Client: Which surface of the target does this nanobody cover?

Consultant: Mainly a helix near the C-terminus, plus neighbouring loop and strand residues, of a DUF4325 domain-containing protein from the Patescibacteria group. All structures and binding changes here are computed, with none measured at the bench.

Client: The target sequence is: MTIQISKYGSLLVSRPAGHDAYLSAKAYLLNDSLDKIELDFSGVEVMTPSWLDEFLTPLKKEYGNKVELKFIENPTVQASLATISASEGK

The starting nanobody is: QVQLQESGGGLVQPGGSLRLSCAASGGSISNYVLSWVRQAPGEGREWVSSISADGKVIFYADSVKGRFTIARDNVKNTLYLLMDSLKSDDTAVYYCAKAEIEGGYKYVLHWGQGTQVTVSS

Co-folded model of the target and the binder:
Amino acid sequence: MTIQISKYGSLLVSRPAGHDAYLSAKAYLLNDSLDKIELDFSGVEVMTPSWLDEFLTPLKKEYGNKVELKFIENPTVQASLATISASEGK
Amino acid sequence: QVQLQESGGGLVQPGGSLRLSCAASGGSISNYVLSWVRQAPGEGREWVSSISADGKVIFYADSVKGRFTIARDNVKNTLYLLMDSLKSDDTAVYYCAKAEIEGGYKYVLHWGQGTQVTVSS
């Protein structure tokens, strides 16, 4: 399945908003039988590491390598992804 | 393969300043997000700051906001961390890291060797 990240907004900056988006995705979109989860970052104008950490980190904990990233050319998306990876770099 | 070499660490008193450098060789850094991370003795690594490839998007950890400045010079192939108002809690080995996405879903981090910063009176 594909999750359009920009449906949660084009300015994705706060930790509470990221947490709410994750809970919404878990309640309405996600189930245990999914083979692949594609995250489509097209349409995102601004993202911060705080928002992304509340959404992506628990998603990867549950689904692991089933999570794929698409359309990550936006510099704030790339910098947020790198920041989360650097925080995990152990 | 891009190789990263940190320098500029040292011993400094509280309230002092240092400039760290991360020189890259074996390839250009111009297409990569770069980060500073630090590790205090007996602690896990703590992310400090990141800067986008074009330098326009910058993030700082709350613990260093207003005191540290990240900068890059893609022509000199170098990343910097300007540290002001240093506190004993800033004592750590500082690493620069280059991030890239591999295979469309895996972020791979390449680390330098680190430079020691010690803040004590």

Consultant: Numbering runs sequentially along each chain, without an antibody scheme. All three CDRs and framework Trp47 meet the target's helical stretch from Pro75 to Ser87. Each variant is built on the best design so far, the parent sequence.

Client: Does the V33A/S50D variant bind more tightly than the parent sequence?

Consultant: No, less tightly, by prediction. In the parent, CDR1 Val33 rests on target Gln78, Ala79 and Ala82, and CDR2 Ser50 hydrogen-bonds to target Thr83. The variant has no reliable placement, so I can only infer that alanine loses packing or aspartate buries a charge.

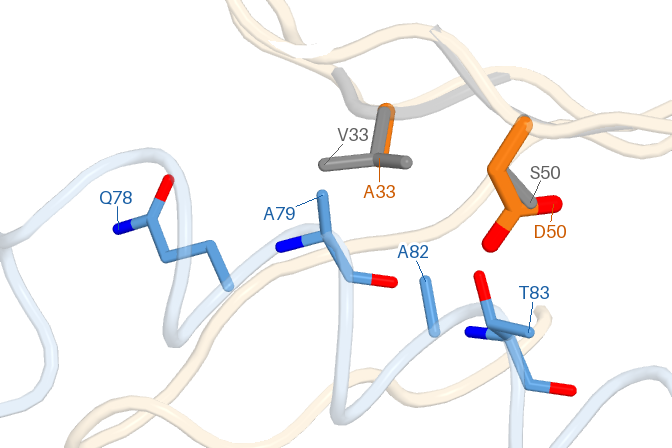
V33A/S50D overlaid on the parent pose, with old side chains gray, new ones orange, and target Gln78, Ala79, Ala82 and Thr83 blue. In every panel, a dashed line is a polar contact in that particular model; a bond that most other predictions lack is treated as absent in the text.

Client: Does V57W/G104A bind less well?

Consultant: Yes, far less well in the model, leaving its contacts uncertain. CDR2 Val57 covers target Pro75 and Thr76, while CDR3 Gly104 shares a backbone hydrogen bond with target Leu69. Tryptophan may be too bulky, or alanine may restrict the loop's shape.

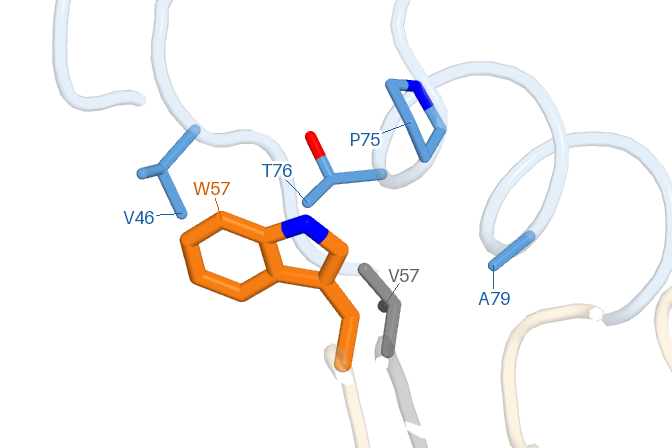
V57W beside target Pro75, Thr76 and Ala79.

Client: Does V33G/Y107F compromise recognition?

Consultant: Yes, predicted recognition suffers badly, and no dependable pose emerges. CDR3 Tyr107 hydrogen-bonds to the target's Gln78 backbone and lies against its Leu81, Ala82 and Ser85. Phenylalanine lacks the hydroxyl and glycine removes binder Val33's side chain; either loss could matter.

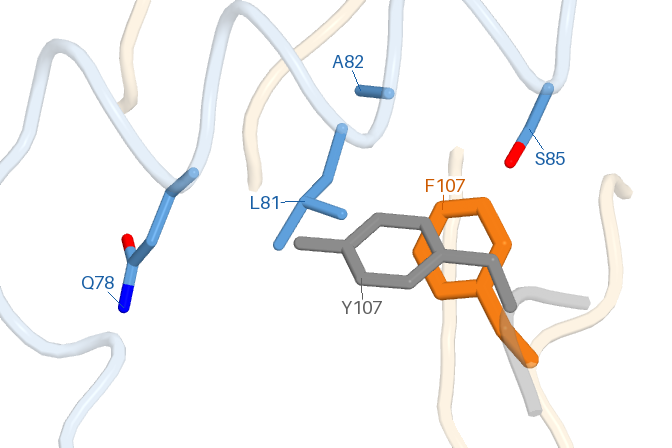
Y107F overlaid on the parent pose, near target Gln78, Leu81, Ala82 and Ser85.

Client: Is F59W/L109V a gain-of-affinity pair?

Consultant: No, it sharply reduces computed affinity. CDR2 Phe59 fits against target Thr48, Pro49 and Ala79, and CDR3 Leu109 against target Ser85 and Ala86. The new contacts are unresolved, but tryptophan might crowd its site, or valine fall short.

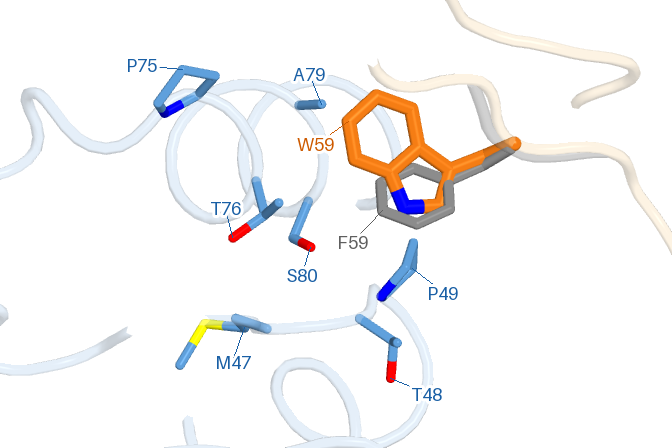
F59W overlaid on the parent pose, near target Thr48, Pro49 and Ala79.

Client: Evaluate the effect of V33I/S50E on affinity.

Consultant: Predicted affinity drops steeply, with no trustworthy pose. Both side chains grow where the parent already meets the helix. Glutamate in place of serine may also break the hydrogen bond to target Thr83 and leave a charge poorly solvated.

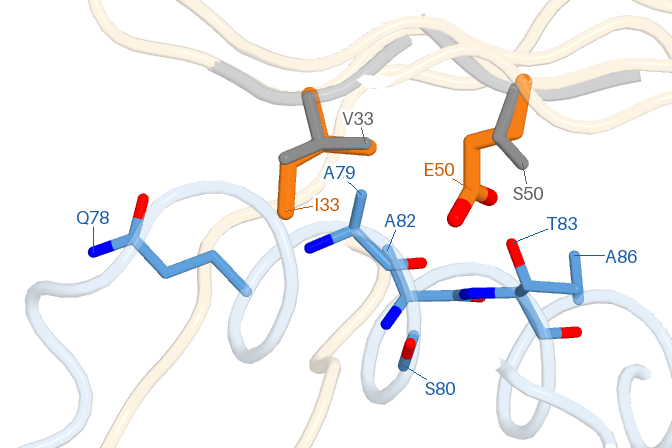
V33I/S50E overlaid on the parent pose, near target Ala79, Ala82 and Thr83.

Client: Your verdict on F59Y/Y107W: help, hindrance or neither?

Consultant: A major hindrance to modelled binding, with the geometry left unsettled. The binder gains a hydroxyl where Phe59 meets target Pro49, and loses the one bonded to target Gln78. Staying aromatic at both positions is apparently insufficient.

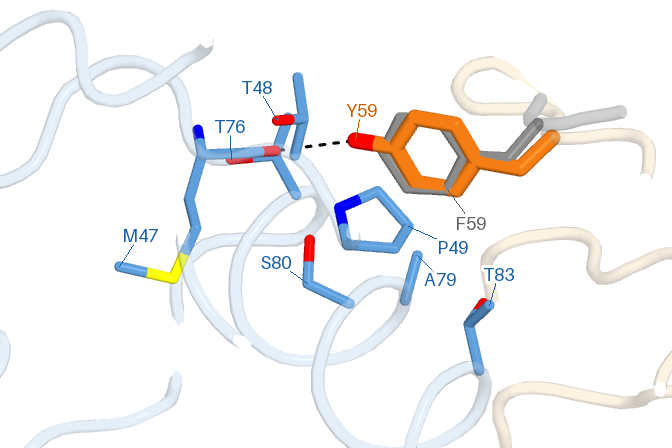
F59Y beside target Thr48, Pro49 and Ala79.

Client: Does A99R/Y107L bind more tightly?

Consultant: No, it is predicted to bind far less tightly, without a clear pose. CDR3 Ala99 sits against target Ala82, where a long, charged arginine probably lacks room. Leucine also gives up binder Tyr107's hydrogen bond, so the cause is ambiguous.

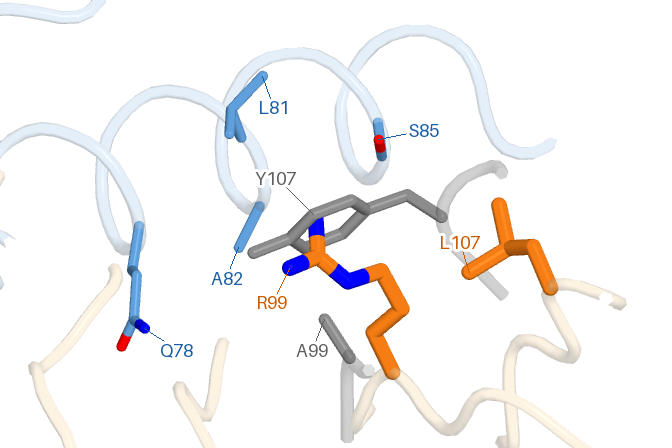
A99R/Y107L overlaid on the parent pose, near target Gln78, Leu81, Ala82 and Ser85.

Client: Does F59H/Y107Q bind less well?

Consultant: Yes, much less well, as computed. Two large rings, one on target Pro49 and one on target Leu81, give way to smaller, more polar groups. Lost hydrophobic contact is plausible, though no firm pose confirms it.

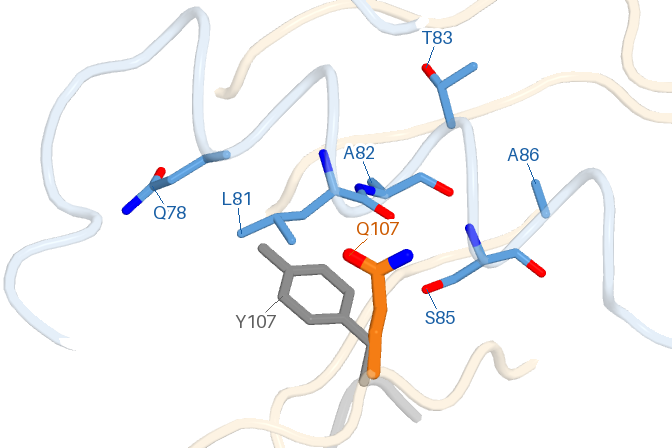
Y107Q overlaid on the parent pose, near target Gln78, Leu81 and Ser85.

Client: Does E102K/Y107H compromise recognition?

Consultant: No, predicted recognition improves, and this becomes the parent sequence. Binder His107 keeps only the contact with target Ser85, so tyrosine's hydrogen bond is dispensable here. CDR3 Ile101 gains target Leu81 and Ala82, perhaps using vacated space, while binder Leu109 loses target Ala86. Neither glutamate nor lysine at binder position 102 makes steady contact, but the charge reversal could still contribute.

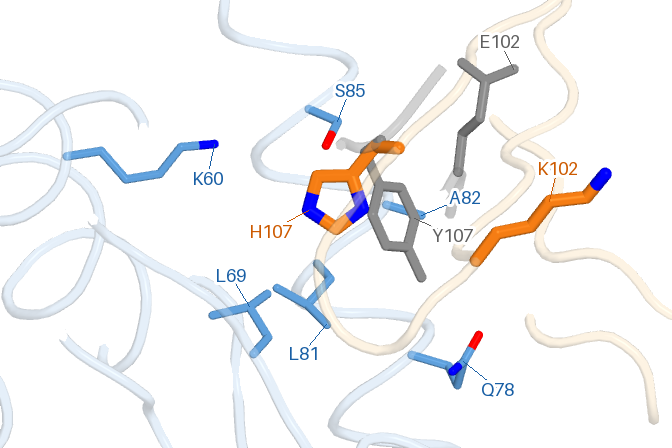
E102K/Y107H with target Lys60, Leu81, Ala82 and Ser85.

Client: Is V57I/L109I a gain-of-affinity pair?

Consultant: No, expected affinity falls greatly, and the placement becomes unreliable. Binder Val57 on target Pro75 and Thr76 gains a carbon, while binder Leu109 on target Ser85 shifts its branch toward the backbone. Both stay hydrophobic, which suggests that shape matters.

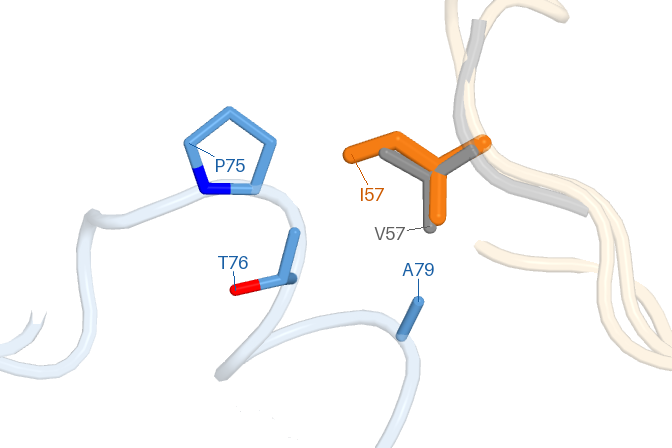
V57I beside target Pro75, Thr76 and Ala79.

Client: How does I101W/L109G affect affinity?

Consultant: Modelled affinity decreases sharply, with no credible pose. Binder Ile101 nestles among target Ile72, Leu81 and Ala82, where an indole may not fit. Glycine also removes the side chain touching target Ser85 and could loosen CDR3.

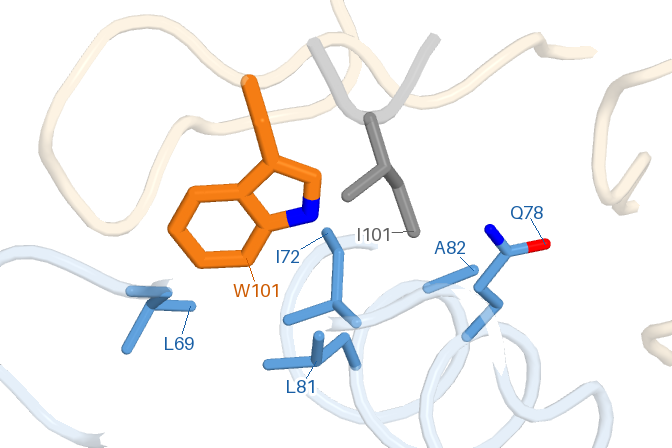
I101W among target Ile72, Leu81 and Ala82.

Client: Is S50D/Y105F a help, a hindrance or neither?

Consultant: A large predicted hindrance, with the new contacts undetermined. CDR3 Tyr105 has no stable target contact in this parent, so suspicion falls on aspartate beside target Thr83, although that substitution is never tried alone.

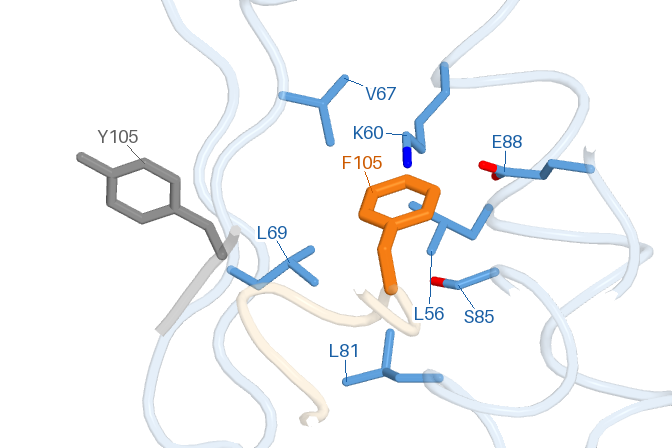
Y105F overlaid on the parent pose, with target Lys60, Val67 and Leu69.

Client: Does H107Y/L109I bind more tightly?

Consultant: No, far less tightly in the prediction, which cannot place it reliably. Both parent residues touch target Ser85. Restored tyrosine might compete with binder Ile101 for space, or isoleucine, now seen in two weakened variants, might fit binder position 109 poorly.

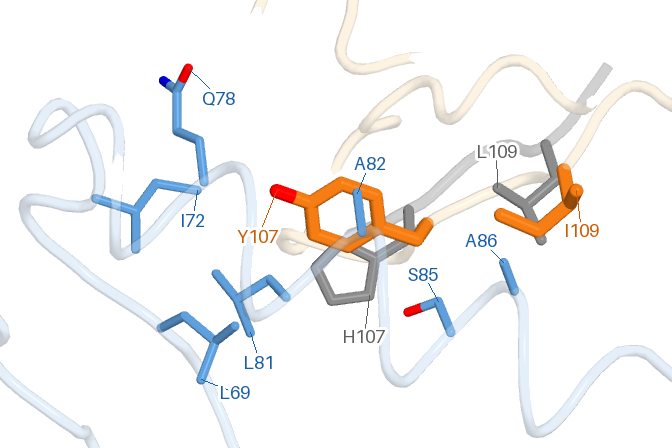
H107Y/L109I near target Leu81, Ser85 and Ala86.

Client: Does V108T/L109M bind less well?

Consultant: No, it is predicted to bind better, and both substitutions carry forward. Binder Met109 reaches target Ala86 as well as Ser85, perhaps because its flexible, unbranched chain follows the helix surface. Binder His107 loses its packing against target Ser85. Binder position 108 makes no steady contact before or after, though an indirect effect remains possible.

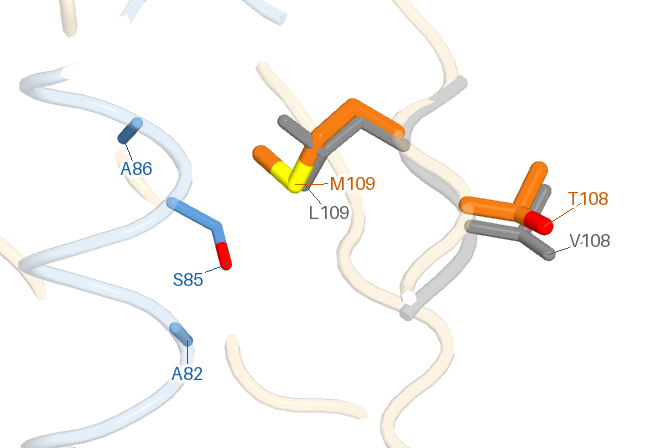
V108T/L109M with target Ala82, Ser85 and Ala86.

Client: Does V33P/Y105T compromise recognition?

Consultant: No, computed recognition improves, and both join the parent sequence. Binder Pro33 keeps target Ala82 but gives up Gln78 and Ala79. Binder Tyr105, lying against target Asn65 in the outgoing parent, becomes a threonine that only grazes target Lys60 and Val67. These contacts don't explain the gain; proline may steady CDR1.

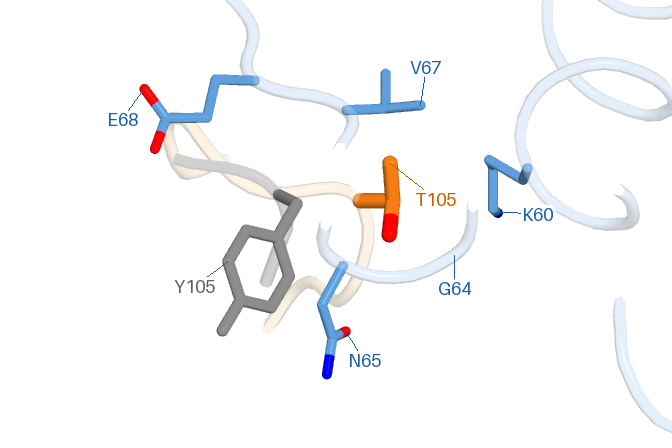
Y105T near target Lys60, Asn65 and Val67.

Client: Is S50N/T105W a gain-of-affinity pair?

Consultant: No, predicted affinity is much lower and the pose doubtful. Asparagine is neutral, so size alone might disturb the bond to target Thr83. Alternatively, tryptophan may be awkward near target Lys60 and Val67.

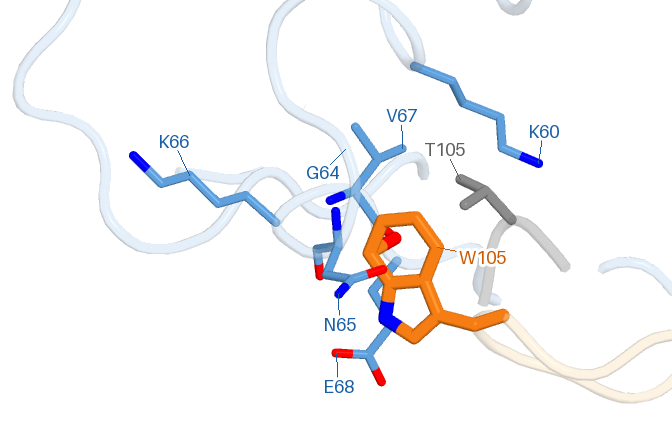
T105W near target Lys60, Asn65 and Val67.

Client: Evaluate D54V/V57L for affinity.

Consultant: Computed affinity decreases greatly, without a settled pose. CDR2 Asp54 just brushes target Pro75, while binder Val57 rests on target Pro75 and Thr76. Leucine may fit badly there, or losing aspartate may destabilize the CDR2 turn.

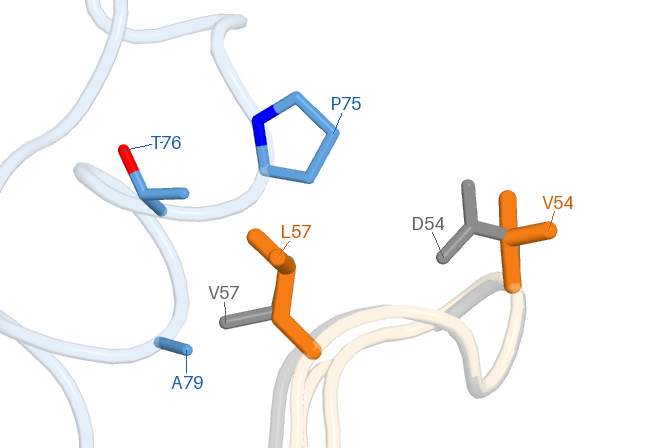
D54V/V57L overlaid on the parent pose, near target Pro75, Thr76 and Ala79.

Client: And A99G/T105V: help, hindrance or neither?

Consultant: A severe hindrance in the model, which offers no dependable contacts. Glycine removes the methyl group against target Ala82 and adds flexibility, while valine removes a hydroxyl near target Lys60. Either could be responsible.

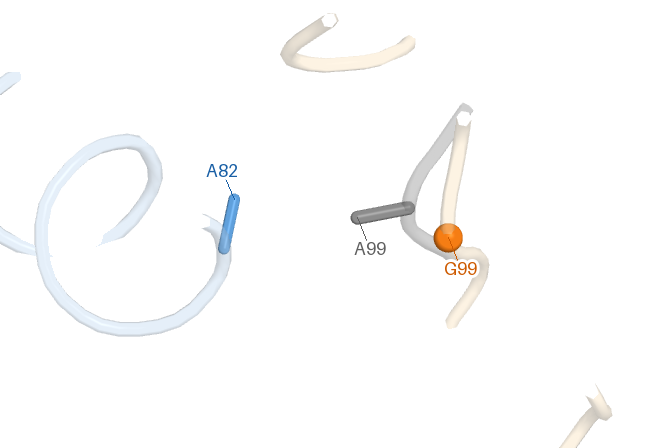
A99G overlaid on the parent pose, beside target Ala82.

Client: Does I101F/H107L bind more tightly?

Consultant: No, about as tightly by prediction, so the parent sequence stays. Binder Phe101 keeps target Gln78 and Leu81, trading Ala82 for Ile72. Binder Leu107 settles against target Leu81 and Ser85, which histidine only skims. This patch seems to accept more than one arrangement.

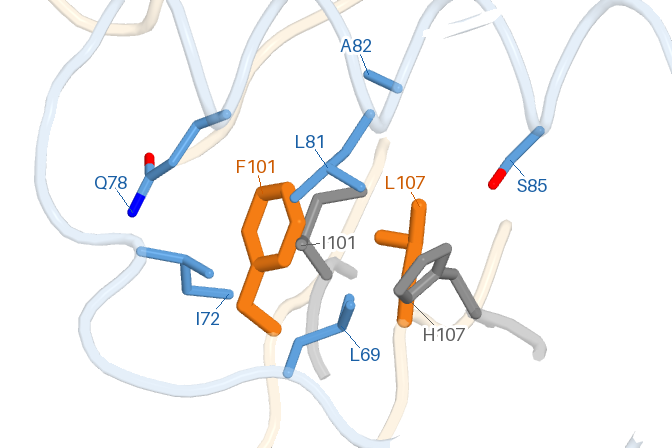
I101F/H107L among target Ile72, Gln78, Leu81 and Ser85.

Client: Which design comes out best overall?

Consultant: The one carrying V33P/E102K/Y105T/Y107H/V108T/L109M. It is predicted to bind far better than the start, with a confidently modelled interface: QVQLQESGGGLVQPGGSLRLSCAASGGSISNYPLSWVRQAPGEGREWVSSISADGKVIFYADSVKGRFTIARDNVKNTLYLLMDSLKSDDTAVYYCAKAEIKGGTKHTMHWGQGTQVTVSS

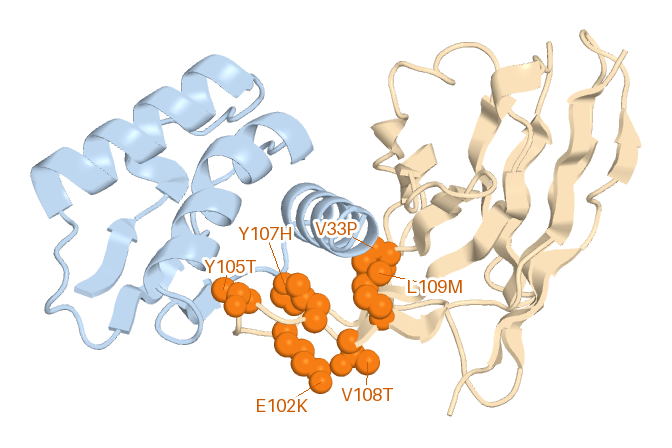
The final complex, with the target pale blue, the binder pale orange and side chains that differ from the start as orange spheres.

Client: What does this target want from a binder?

Consultant: The predictions favor a close, mostly nonpolar fit along its alanine-rich helix. Compact binder residues Pro33 and Ala99 meet target Ala82, hydrophobic Ile101 covers target Gln78, Leu81 and Ala82, and flexible Met109 spans target Ser85 and Ala86. The framework contributes too, with Val37 and Trp111 on target Ala86 and Trp47 on target Thr83 and Ser87.

In CDR2, they favor small, polar Ser50 bonded to target Thr83, Val57 on target Pro75 and Thr76, and the plain ring of Phe59 on target Thr48, Pro49 and Ala79. Binder positions 105 and 107 can do well with residues smaller than tyrosine.

They disfavor larger or acidic residues at binder position 50, extra bulk at 57, other rings at 59, arginine or glycine at 99, tryptophan at 101, 105 or 107, and glycine or beta-branched residues at 109. Because every substitution comes paired with another, each of these preferences remains an inference.